# Nanobody variants against Methylobacterium serine acetyltransferase

The target was serine acetyltransferase from an unclassified Methylobacterium.

Target sequence (possibly a single domain): MSSKWVLSWSQMRDGLRADKEHWKRRGISLPQLHRGYHAIVLYRLARLAHECGFKFIGWGIWIFNNIWTKADLPPSSKIGRGLFLPHPIGVVISGAIGCNAYIGMQVGVGGLLKAPERDIGGGPGLPVIGNNVIIEPRVLVLGLVQISDNITINPGSIILNDINQNNQI

Starting nanobody, numbered sequentially along the chain: EVQLVESGGGLVQPGGSLRLSCAASGRTSSIDVMGWFRQAPGQEREFVALIILIGDVTDYSDSAKGRFTISRDNAKNTVYLQMNSLKPEDTGVYFCAAQTLRGGFKYYWGQGTQVTVSS

Co-folded model of the target and the binder:
Amino acid sequence: MSSKWVLSWSQMRDGLRADKEHWKRRGISLPQLHRGYHAIVLYRLARLAHECGFKFIGWGIWIFNNIWTKADLPPSSKIGRGLFLPHPIGVVISGAIGCNAYIGMQVGVGGLLKAPERDIGGGPGLPVIGNNVIIEPRVLVLGLVQISDNITINPGSIILNDINQNNQI
Amino acid sequence: EVQLVESGGGLVQPGGSLRLSCAASGRTSSIDVMGWFRQAPGQEREFVALIILIGDVTDYSDSAKGRFTISRDNAKNTVYLQMNSLKPEDTGVYFCAAQTLRGGFKYYWGQGTQVTVSS
Repeated sequence: MSSKWVLSWSQMRDGLRADKEHWKRRGISLPQLHRGYHAIVLYRLARLAHECGFKFIGWGIWIFNNIWTKADLPPSSKIGRGLFLPHPIGVVISGAIGCNAYIGMQVGVGGLLKAPERDIGGGPGLPVIGNNVIIEPRVLVLGLVQISDNITINPGSIILNDINQNNQI
Repeated sequence: EVQLVESGGGLVQPGGSLRLSCAASGRTSSIDVMGWFRQAPGQEREFVALIILIGDVTDYSDSAKGRFTISRDNAKNTVYLQMNSLKPEDTGVYFCAAQTLRGGFKYYWGQGTQVTVSS
């Protein structure tokens, strides 16, 4: 088996289940009432449409998500399960983020003007962020940056270089 | 949309200095990063310098470090590249670039200004 459609549906359902569980662990009993949770659901729907070959539908969902939540979560971004995004305003994520991430408001993850078009796993010129990271509000992670698992990034930081447990700031 | 216009290029002798300017117009409030690239004939465009507008965080290529300085005038939506101790290998067309993060990774380029370092 397995058509791409069945796998994509399964991945989306698993993702949404993990998202809901993370939100409940954060003390939010009804995540569906929060615009941050809407942003996650809309991102995963847009990604499903994109992966199933309906990319114009995926773009439409992406645009609606941006209007509704003020987050910019392109379907090309690779966001793992269990995302916690309590305040979606001003959030931009292009690249790859692992599972169980906490993303604060006004966080920007994306390419940087100087980067060569090399792809380290998040798309050409885009960051790769590991599992269980905590990215506090107003952080910028830009360019060919790799952030290891279990890292916490303090509010307002601008990250232009790799971070691991040995150089954690 | 964002439009970028470069100025300040020209012919200069080795060891000389030039100051390039890049004026941004249009939807300039959405710009997060500005920078400079250069391209010699037959070669790929290469990074020279950038400035991240929030916090004025700068970064330079290895060839630019210590000789070039990027700065900006927030009131005029203008970014400058001060180039000192110029070498013949600095010759090329210098392009201003801008980057927005909101709405994806949109890049804007100017038309370029020629810099020639020759005796």

All structures and binding outcomes here are predictions from modelled interfaces, not measurements.

## Ile52Val/Tyr107Glu

In the starting binder, Ile52 of CDR2 lay against target Ile158 and Leu160, and Tyr107 of CDR3 against target Leu113. This variant was predicted to bind better, and it became the incumbent.

Both new residues kept those partners. Binder Leu101 moved from target Leu142 to Val92 and Gly108, while binder Gly104 lost its backbone hydrogen bond to target Asp72. Smaller side chains may have let the loops settle differently, but neither replacement was tested alone.

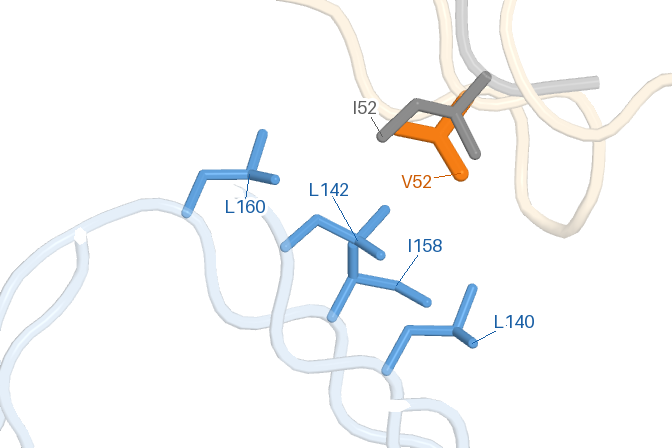
Ile52Val beside target Leu140, Leu142, Ile158 and Leu160, with the old side chain gray, the new one orange and the target's residues blue. Only one of the repeated predictions is pictured each time, with dashes for its possible hydrogen bonds; the description keeps to bonds found in a majority of the models.

## Ile54His/Leu101Pro

Binder Ile54 in CDR2 only grazed target Ile158, while Leu101 in CDR3 rested on the target's strand residues Val92 and Gly108. Predicted binding after these replacements was worse than the incumbent's.

His54 found no steady partner, and Pro101 lay against target Leu140 and Leu142 instead. Binder Asp32 and Arg102 also reached Leu140, but Val57 left target Ile158. Proline's short, rigid ring may have redirected CDR3.

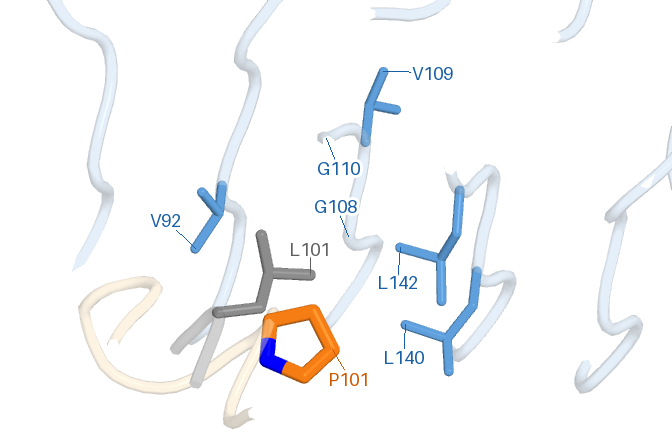
Leu101Pro with target Val92, Gly108, Leu140 and Leu142.

## Ile54Met/Gln99Tyr

Binder Ile54 sat at the edge of target Ile158. Gln99 in CDR3 hydrogen-bonded to the backbone of target Gly111 and Leu113 and leaned on Leu112 and Leu113. The predicted outcome was a large loss of affinity.

No reliable pose emerged, so there were no new contacts to read. A plausible cause was that tyrosine's bulky ring could not reproduce the fit of glutamine's amide against the loop backbone, although Met54 may have contributed.

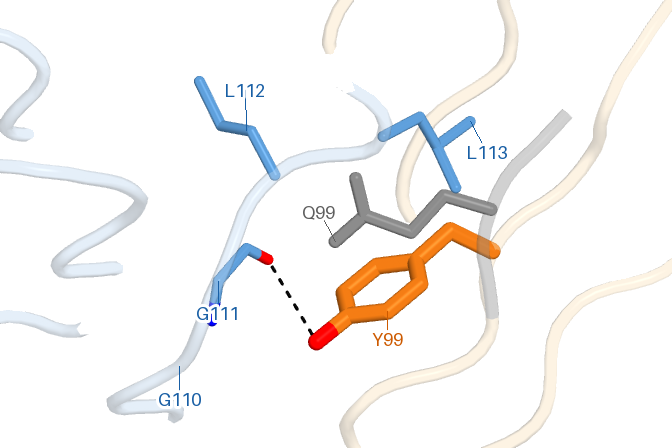
Gln99Tyr beside target Gly110, Gly111, Leu112 and Leu113.

## Leu101Met/Phe105Met

Both positions lay in CDR3, with binder Leu101 on target Val92 and Gly108, and Phe105 on target Gly111. The variant was expected to bind the target less well than the incumbent.

Met101 kept the old partners and added target Val109 and Leu142, and Met105 covered target Gly110 and Gly111. These broader contacts did not explain the result. One possible cost was holding two flexible methionine side chains in place.

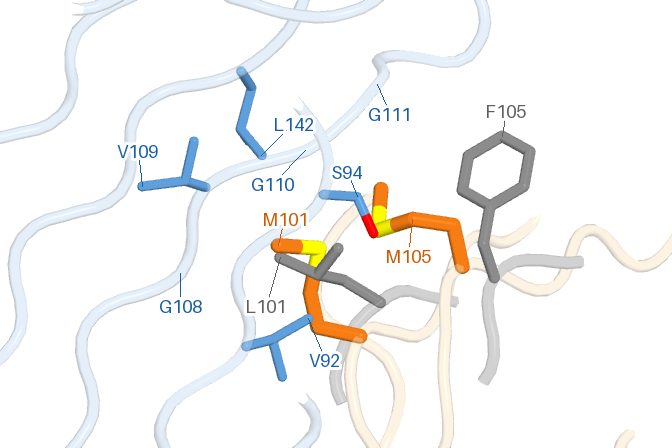
Leu101Met/Phe105Met over target Val92, Gly108, Val109, Gly110, Gly111 and Leu142.

## Arg102Ala/Phe105Gln

Binder Arg102 in CDR3 hydrogen-bonded to the backbone of target Gly90 and Gln106 and lay against Val92. Binder Phe105 rested on target Gly111. Modelled binding surpassed that of the incumbent, and this variant took its place.

Ala102 made little contact, but Gln105 lay on target Ser94 and Gly110 and hydrogen-bonded to Ser94 and the Gly111 backbone. Binder Val52 and Leu101 both reached target Leu142, and Leu101 also met Gly110. Glycines leave their backbone accessible, which probably suited an amide, though removing the long arginine may also have helped.

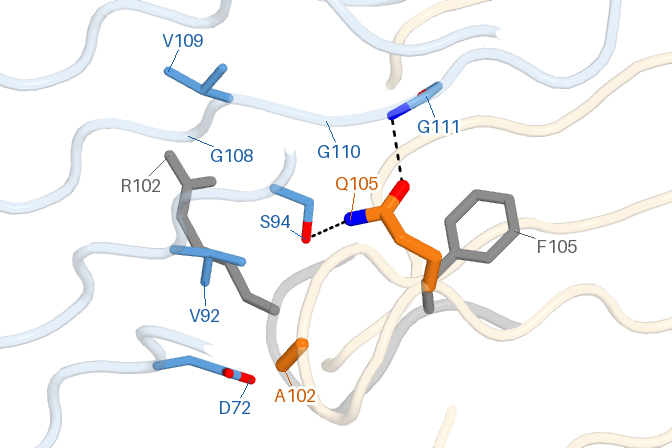
Arg102Ala/Phe105Gln with target Asp72, Val92, Ser94, Gly110 and Gly111.

## Leu50Ile/Gly103Lys

Binder Leu50 in CDR2 touched target Leu112 and Lys114, and the backbone of Gly103 in CDR3 hydrogen-bonded to target Asp72. The prediction for this pair was a loss of affinity.

Ile50 reached only Leu112. Lys103 kept the backbone bond but formed no salt bridge with Asp72. Binder Leu101 also lost target Val92, and Gln105 no longer rested on target Ser94. Isoleucine's earlier branch point may have shortened its reach, and losing glycine may have strained CDR3.

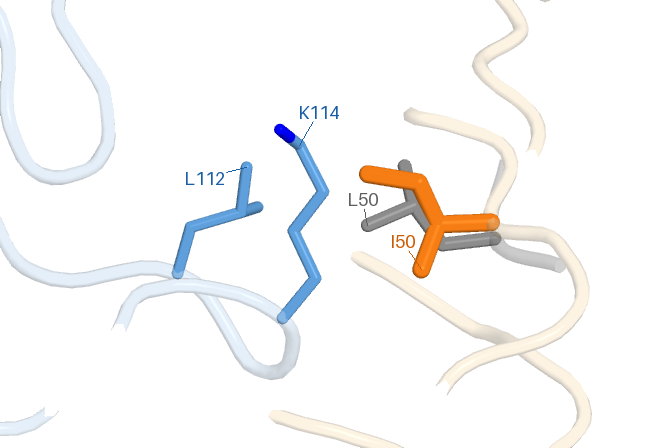
Leu50Ile beside target Leu112 and Lys114.

## Val57Phe/Gln105His

Binder Val57 in CDR2 lay against target Ile158, while Gln105 sat on target Gly110 and hydrogen-bonded to Ser94 and the Gly111 backbone. This variant was predicted to bind far more weakly.

Phe57 added contact with target Leu160. His105 touched target Gly111 and Leu112 but made none of glutamine's hydrogen bonds. Their loss was a likely cause, as a rigid ring cannot place its polar atoms where a flexible amide does.

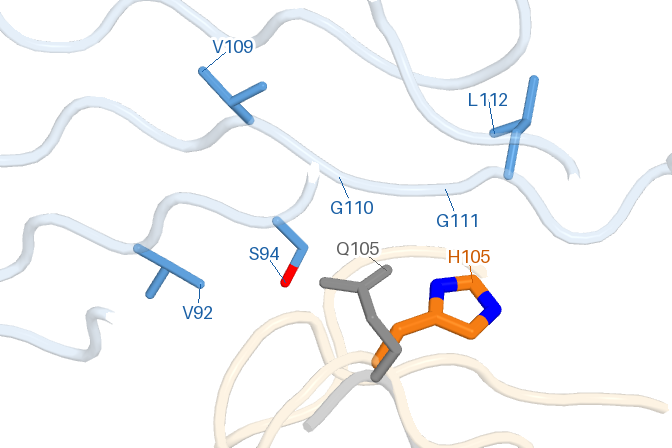
Gln105His near target Ser94, Gly110, Gly111 and Leu112.

## Leu50Gly/Gly103Glu

Binder Leu50 spanned target Leu112 and Lys114, and Gly103 offered its backbone to target Asp72. Computed binding after these replacements fell far below the incumbent's.

The variant could not be placed on the target with confidence. Glycine at 50 removed a hydrophobic side chain, and glutamate at 103 would have put a negative charge near Asp72. Either could have been responsible.

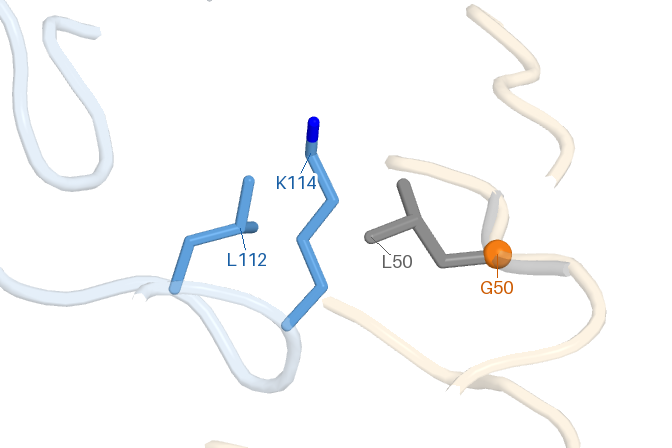
Leu50Gly beside target Leu112 and Lys114, with the variant laid onto the earlier design's pose.

## Gln99Phe/Ala102Val

Binder Gln99 held the target's Gly111–Leu113 loop through hydrogen bonds and side-chain contact, whereas Ala102 only brushed target Asp72 and Val92. A large drop in affinity was predicted.

As with Tyr99, no dependable pose was found. Phenylalanine's side chain cannot supply glutamine's hydrogen bonds, and the two results together suggested that an aromatic ring was unsuitable here. Val102 may have added to the problem.

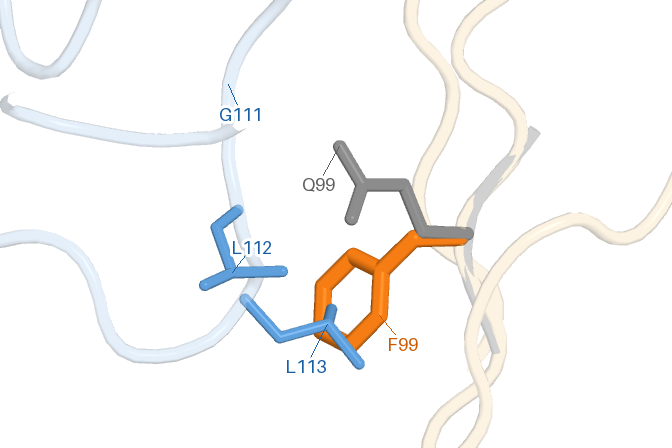
Gln99Phe beside target Gly111, Leu112 and Leu113, with the variant laid onto the earlier design's pose.

## Ala98Val/Gly103Asn

In CDR3, binder Ala98 made marginal contact with target Leu113, and the Gly103 backbone bonded to target Asp72. The variant was modelled as a weaker binder than the incumbent.

Val98 stayed marginal and Asn103 kept the backbone bond, but binder Gln105 stopped resting on target Ser94, as it had in the Lys103 variant. This hinted that a side chain at 103 disturbed the loop's shape.

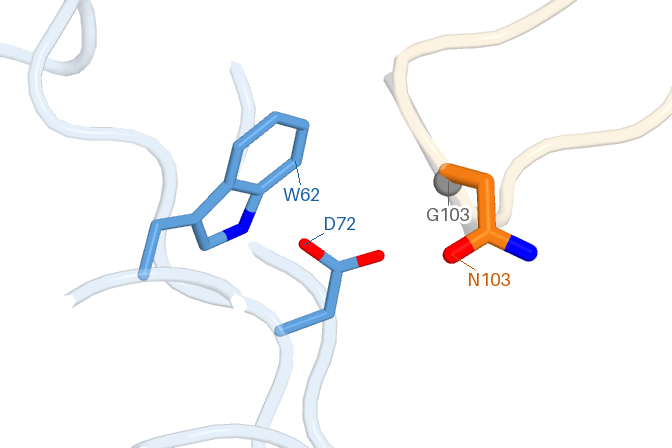
Gly103Asn near target Trp62 and Asp72.

## Ala102Ile/Gln105His

Binder Ala102 lay just within reach of target Asp72 and Val92, and Gln105 engaged target Ser94, Gly110 and Gly111. Predicted binding with this pair was much worse than the incumbent's.

Ile102 only skimmed Val92, and His105 touched Gly111 without hydrogen bonding. Binder Gly104 regained its backbone bond to Asp72, but Val52 lost target Leu142 and Leu101 lost Gly110. Both His105 variants had now fared very poorly alongside different replacements, which cast suspicion on the histidine.

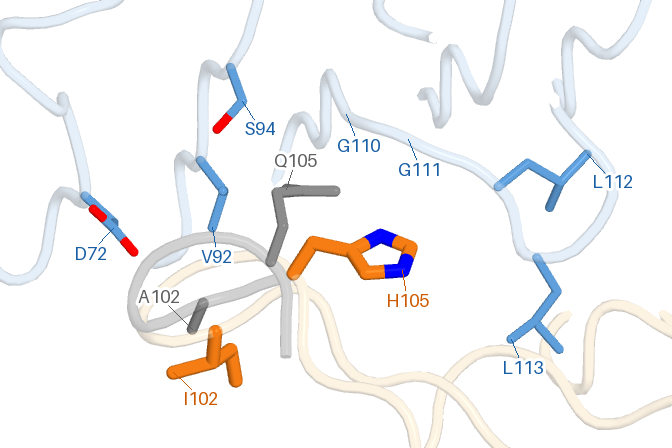
Ala102Ile/Gln105His with target Asp72, Val92, Ser94, Gly110 and Gly111.

## Ile54Ala

Binder Ile54 had only slight contact with target Ile158. The predicted outcome of this single replacement was a gain of affinity, and the variant became the incumbent.

Ala54 lightly touched target Leu140 and Ile158, so the contacts offered little explanation. The gain nevertheless belonged to this replacement alone. A bulky side chain may have been a hindrance here, which would also fit the histidine and methionine variants.

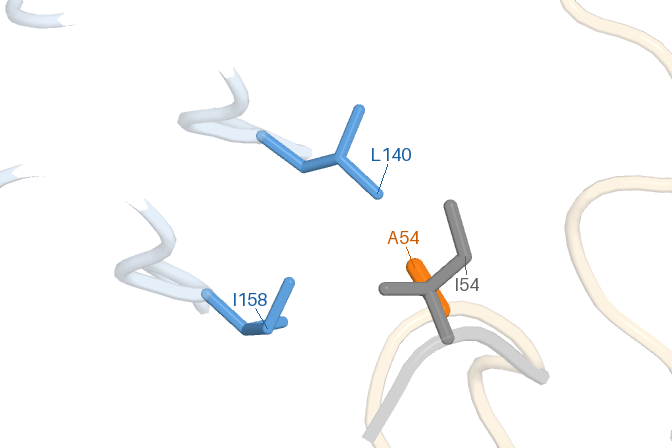
Ile54Ala near target Leu140 and Ile158.

## Ala98Lys/Gly103Leu

Binder Ala98 sat at the fringe of target Leu113, and Gly103 hydrogen-bonded through its backbone to target Asp72. This variant was expected to bind less tightly than the incumbent.

Lys98 gained nothing. Leu103 kept the backbone bond and reached target Asn66, and binder Ile31 met target Leu140. The added contacts did not account for the decline. Every variant lacking Gly103 had done worse, suggesting a need for glycine's backbone freedom, although each carried another replacement.

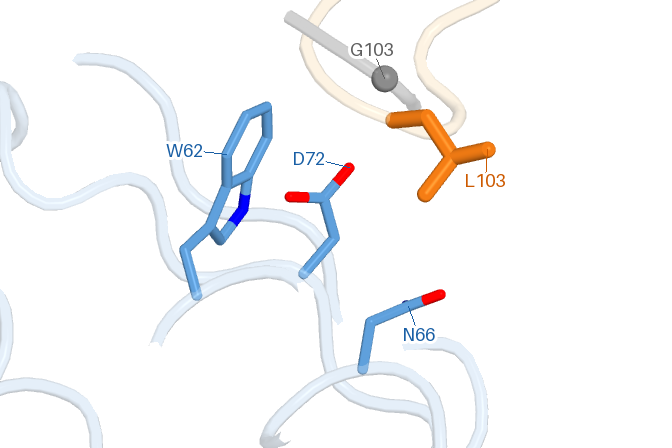
Gly103Leu with target Trp62, Asn66 and Asp72.

## Gly104Met/Gln105Asn

Binder Gly104 in CDR3 hardly touched target Trp62 and Asp72. Gln105 lay on target Gly110 and hydrogen-bonded to the Gly111 backbone. Modelled binding was on par with that of the incumbent, which was retained.

Met104 rested against the target's helix residue Trp62 and against Pro74, while Asn105 preserved glutamine's interactions. The shorter amide apparently could do the same job, though a gain at one position might have masked a loss at the other.

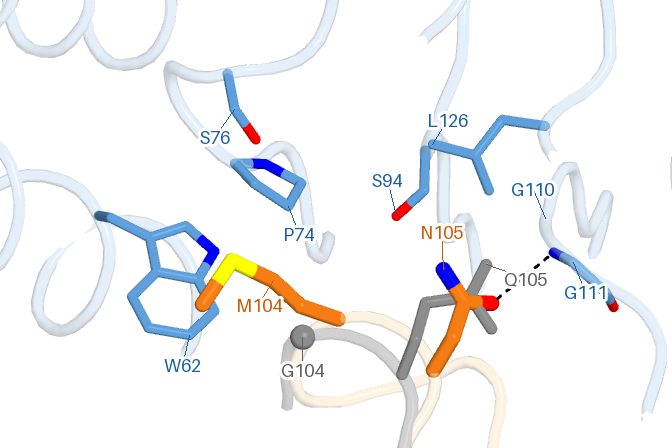
Gly104Met/Gln105Asn with target Trp62, Pro74, Ser94, Gly110 and Gly111.

## Gly35Asp/Val57Ser

Binder Gly35 in CDR1 was barely in contact with target Leu113, and Val57 lay against target Ile158. A gain of affinity was predicted, and both replacements passed into the new incumbent.

Asp35 remained peripheral and Ser57 still touched Ile158. Binder Ala97 lost target Leu113, and Gln99 lost both its contact with target Leu112 and its bond to the Leu113 backbone. The contacts therefore did not explain the improvement, and neither replacement could be credited separately.

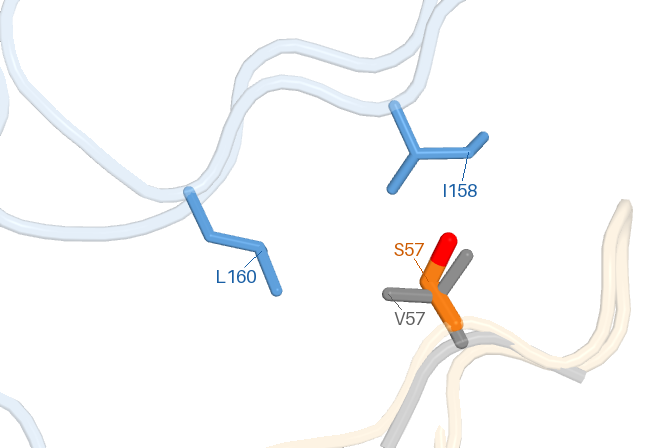
Val57Ser beside target Ile158 and Leu160.

## Asp35Leu/Val52Asn

Binder Asp35 grazed target Leu113, while Val52 sat against the hydrophobic target residues Leu142 and Ile158. The variant was predicted to bind far worse.

The pose shifted. Leu35 settled on Leu113, and Asn52 lay on target Leu140 and hydrogen-bonded to the Arg138 backbone. Binder Val33 and Leu50 left target Leu112, and framework Phe47 exchanged target Lys114 for Ile120. Asparagine may have suited valine's hydrophobic site poorly, or Leu35 may have displaced the target loop.

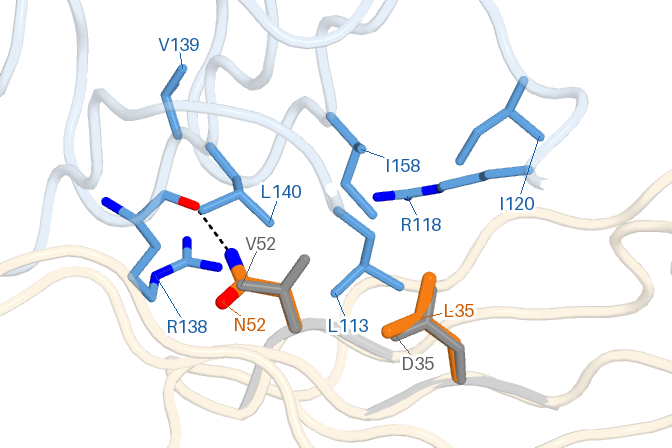
Asp35Leu/Val52Asn with target Leu113, Ile120, Arg138, Leu140 and Ile158, the old binder laid onto the new pose.

## Asp59Glu/Gln105Tyr

Binder Asp59 in CDR2 formed a salt bridge with target Lys114. Gln105 lay on target Ser94 and Gly110 and bonded to the Gly111 backbone. Computed binding after these replacements was weaker than the incumbent's.

Glu59 kept the salt bridge and reached target Leu160, and binder Gln99 recovered its bond to the target Leu113 backbone. Tyr105, however, only skimmed target Gly111, Leu112 and Leu113. Losing the amide was the likelier cause, in line with the histidine variants.

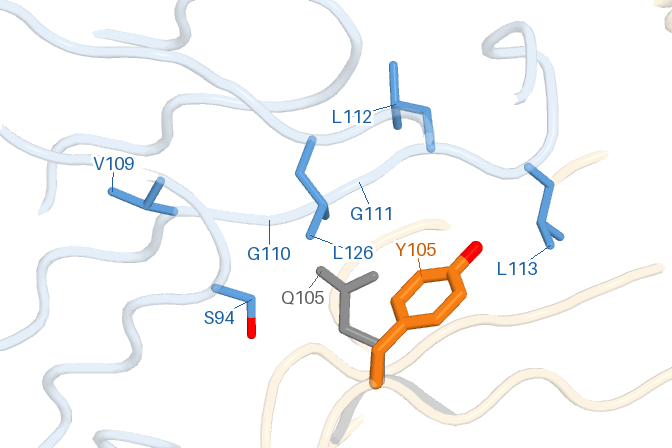
Gln105Tyr near target Ser94, Gly110, Gly111, Leu112 and Leu113.

## The final design

The best design overall carried Gly35Asp/Ile52Val/Ile54Ala/Val57Ser/Arg102Ala/Phe105Gln/Tyr107Glu. It was predicted to bind far better than the starting nanobody, with a confidently modelled interface.

Final sequence: EVQLVESGGGLVQPGGSLRLSCAASGRTSSIDVMDWFRQAPGQEREFVALIVLAGDSTDYSDSAKGRFTISRDNAKNTVYLQMNSLKPEDTGVYFCAAQTLAGGQKEYWGQGTQVTVSS

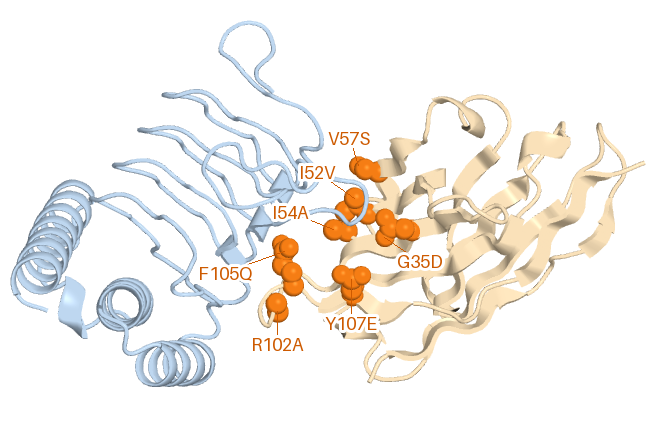
The whole final complex, with the target pale blue, the binder pale orange and the side chains that differ from the start as orange spheres.

## What the predictions favored

The target's Gly110–Lys114 stretch was central to the interface. Binder Val33 and Leu50 covered Leu112, Phe37 and Glu107 met Leu113, and Phe47 and Leu50 flanked Lys114, which paired with the acidic binder residue at 59. The predictions favored amides against the backbone of target Gly111: glutamine at binder position 99, and glutamine or possibly asparagine at 105.

The target's nonpolar surface was best served by moderately sized aliphatic side chains, with binder Leu101 on Val92, Gly108, Gly110 and Leu142, and Val52 on Leu142 and Ile158. Small residues were favored at binder positions 54, 57 and 102, as was glycine at 103, whose backbone bonded to target Asp72.

The predictions argued against rings at binder positions 99 and 105, a polar residue at 52, and replacing Leu50, Leu101 or Gly103. Only Ile54Ala was tested alone, so the other preferences were inferred from pairs. Extra contacts were not a dependable guide, since several variants gained them and still lost predicted affinity.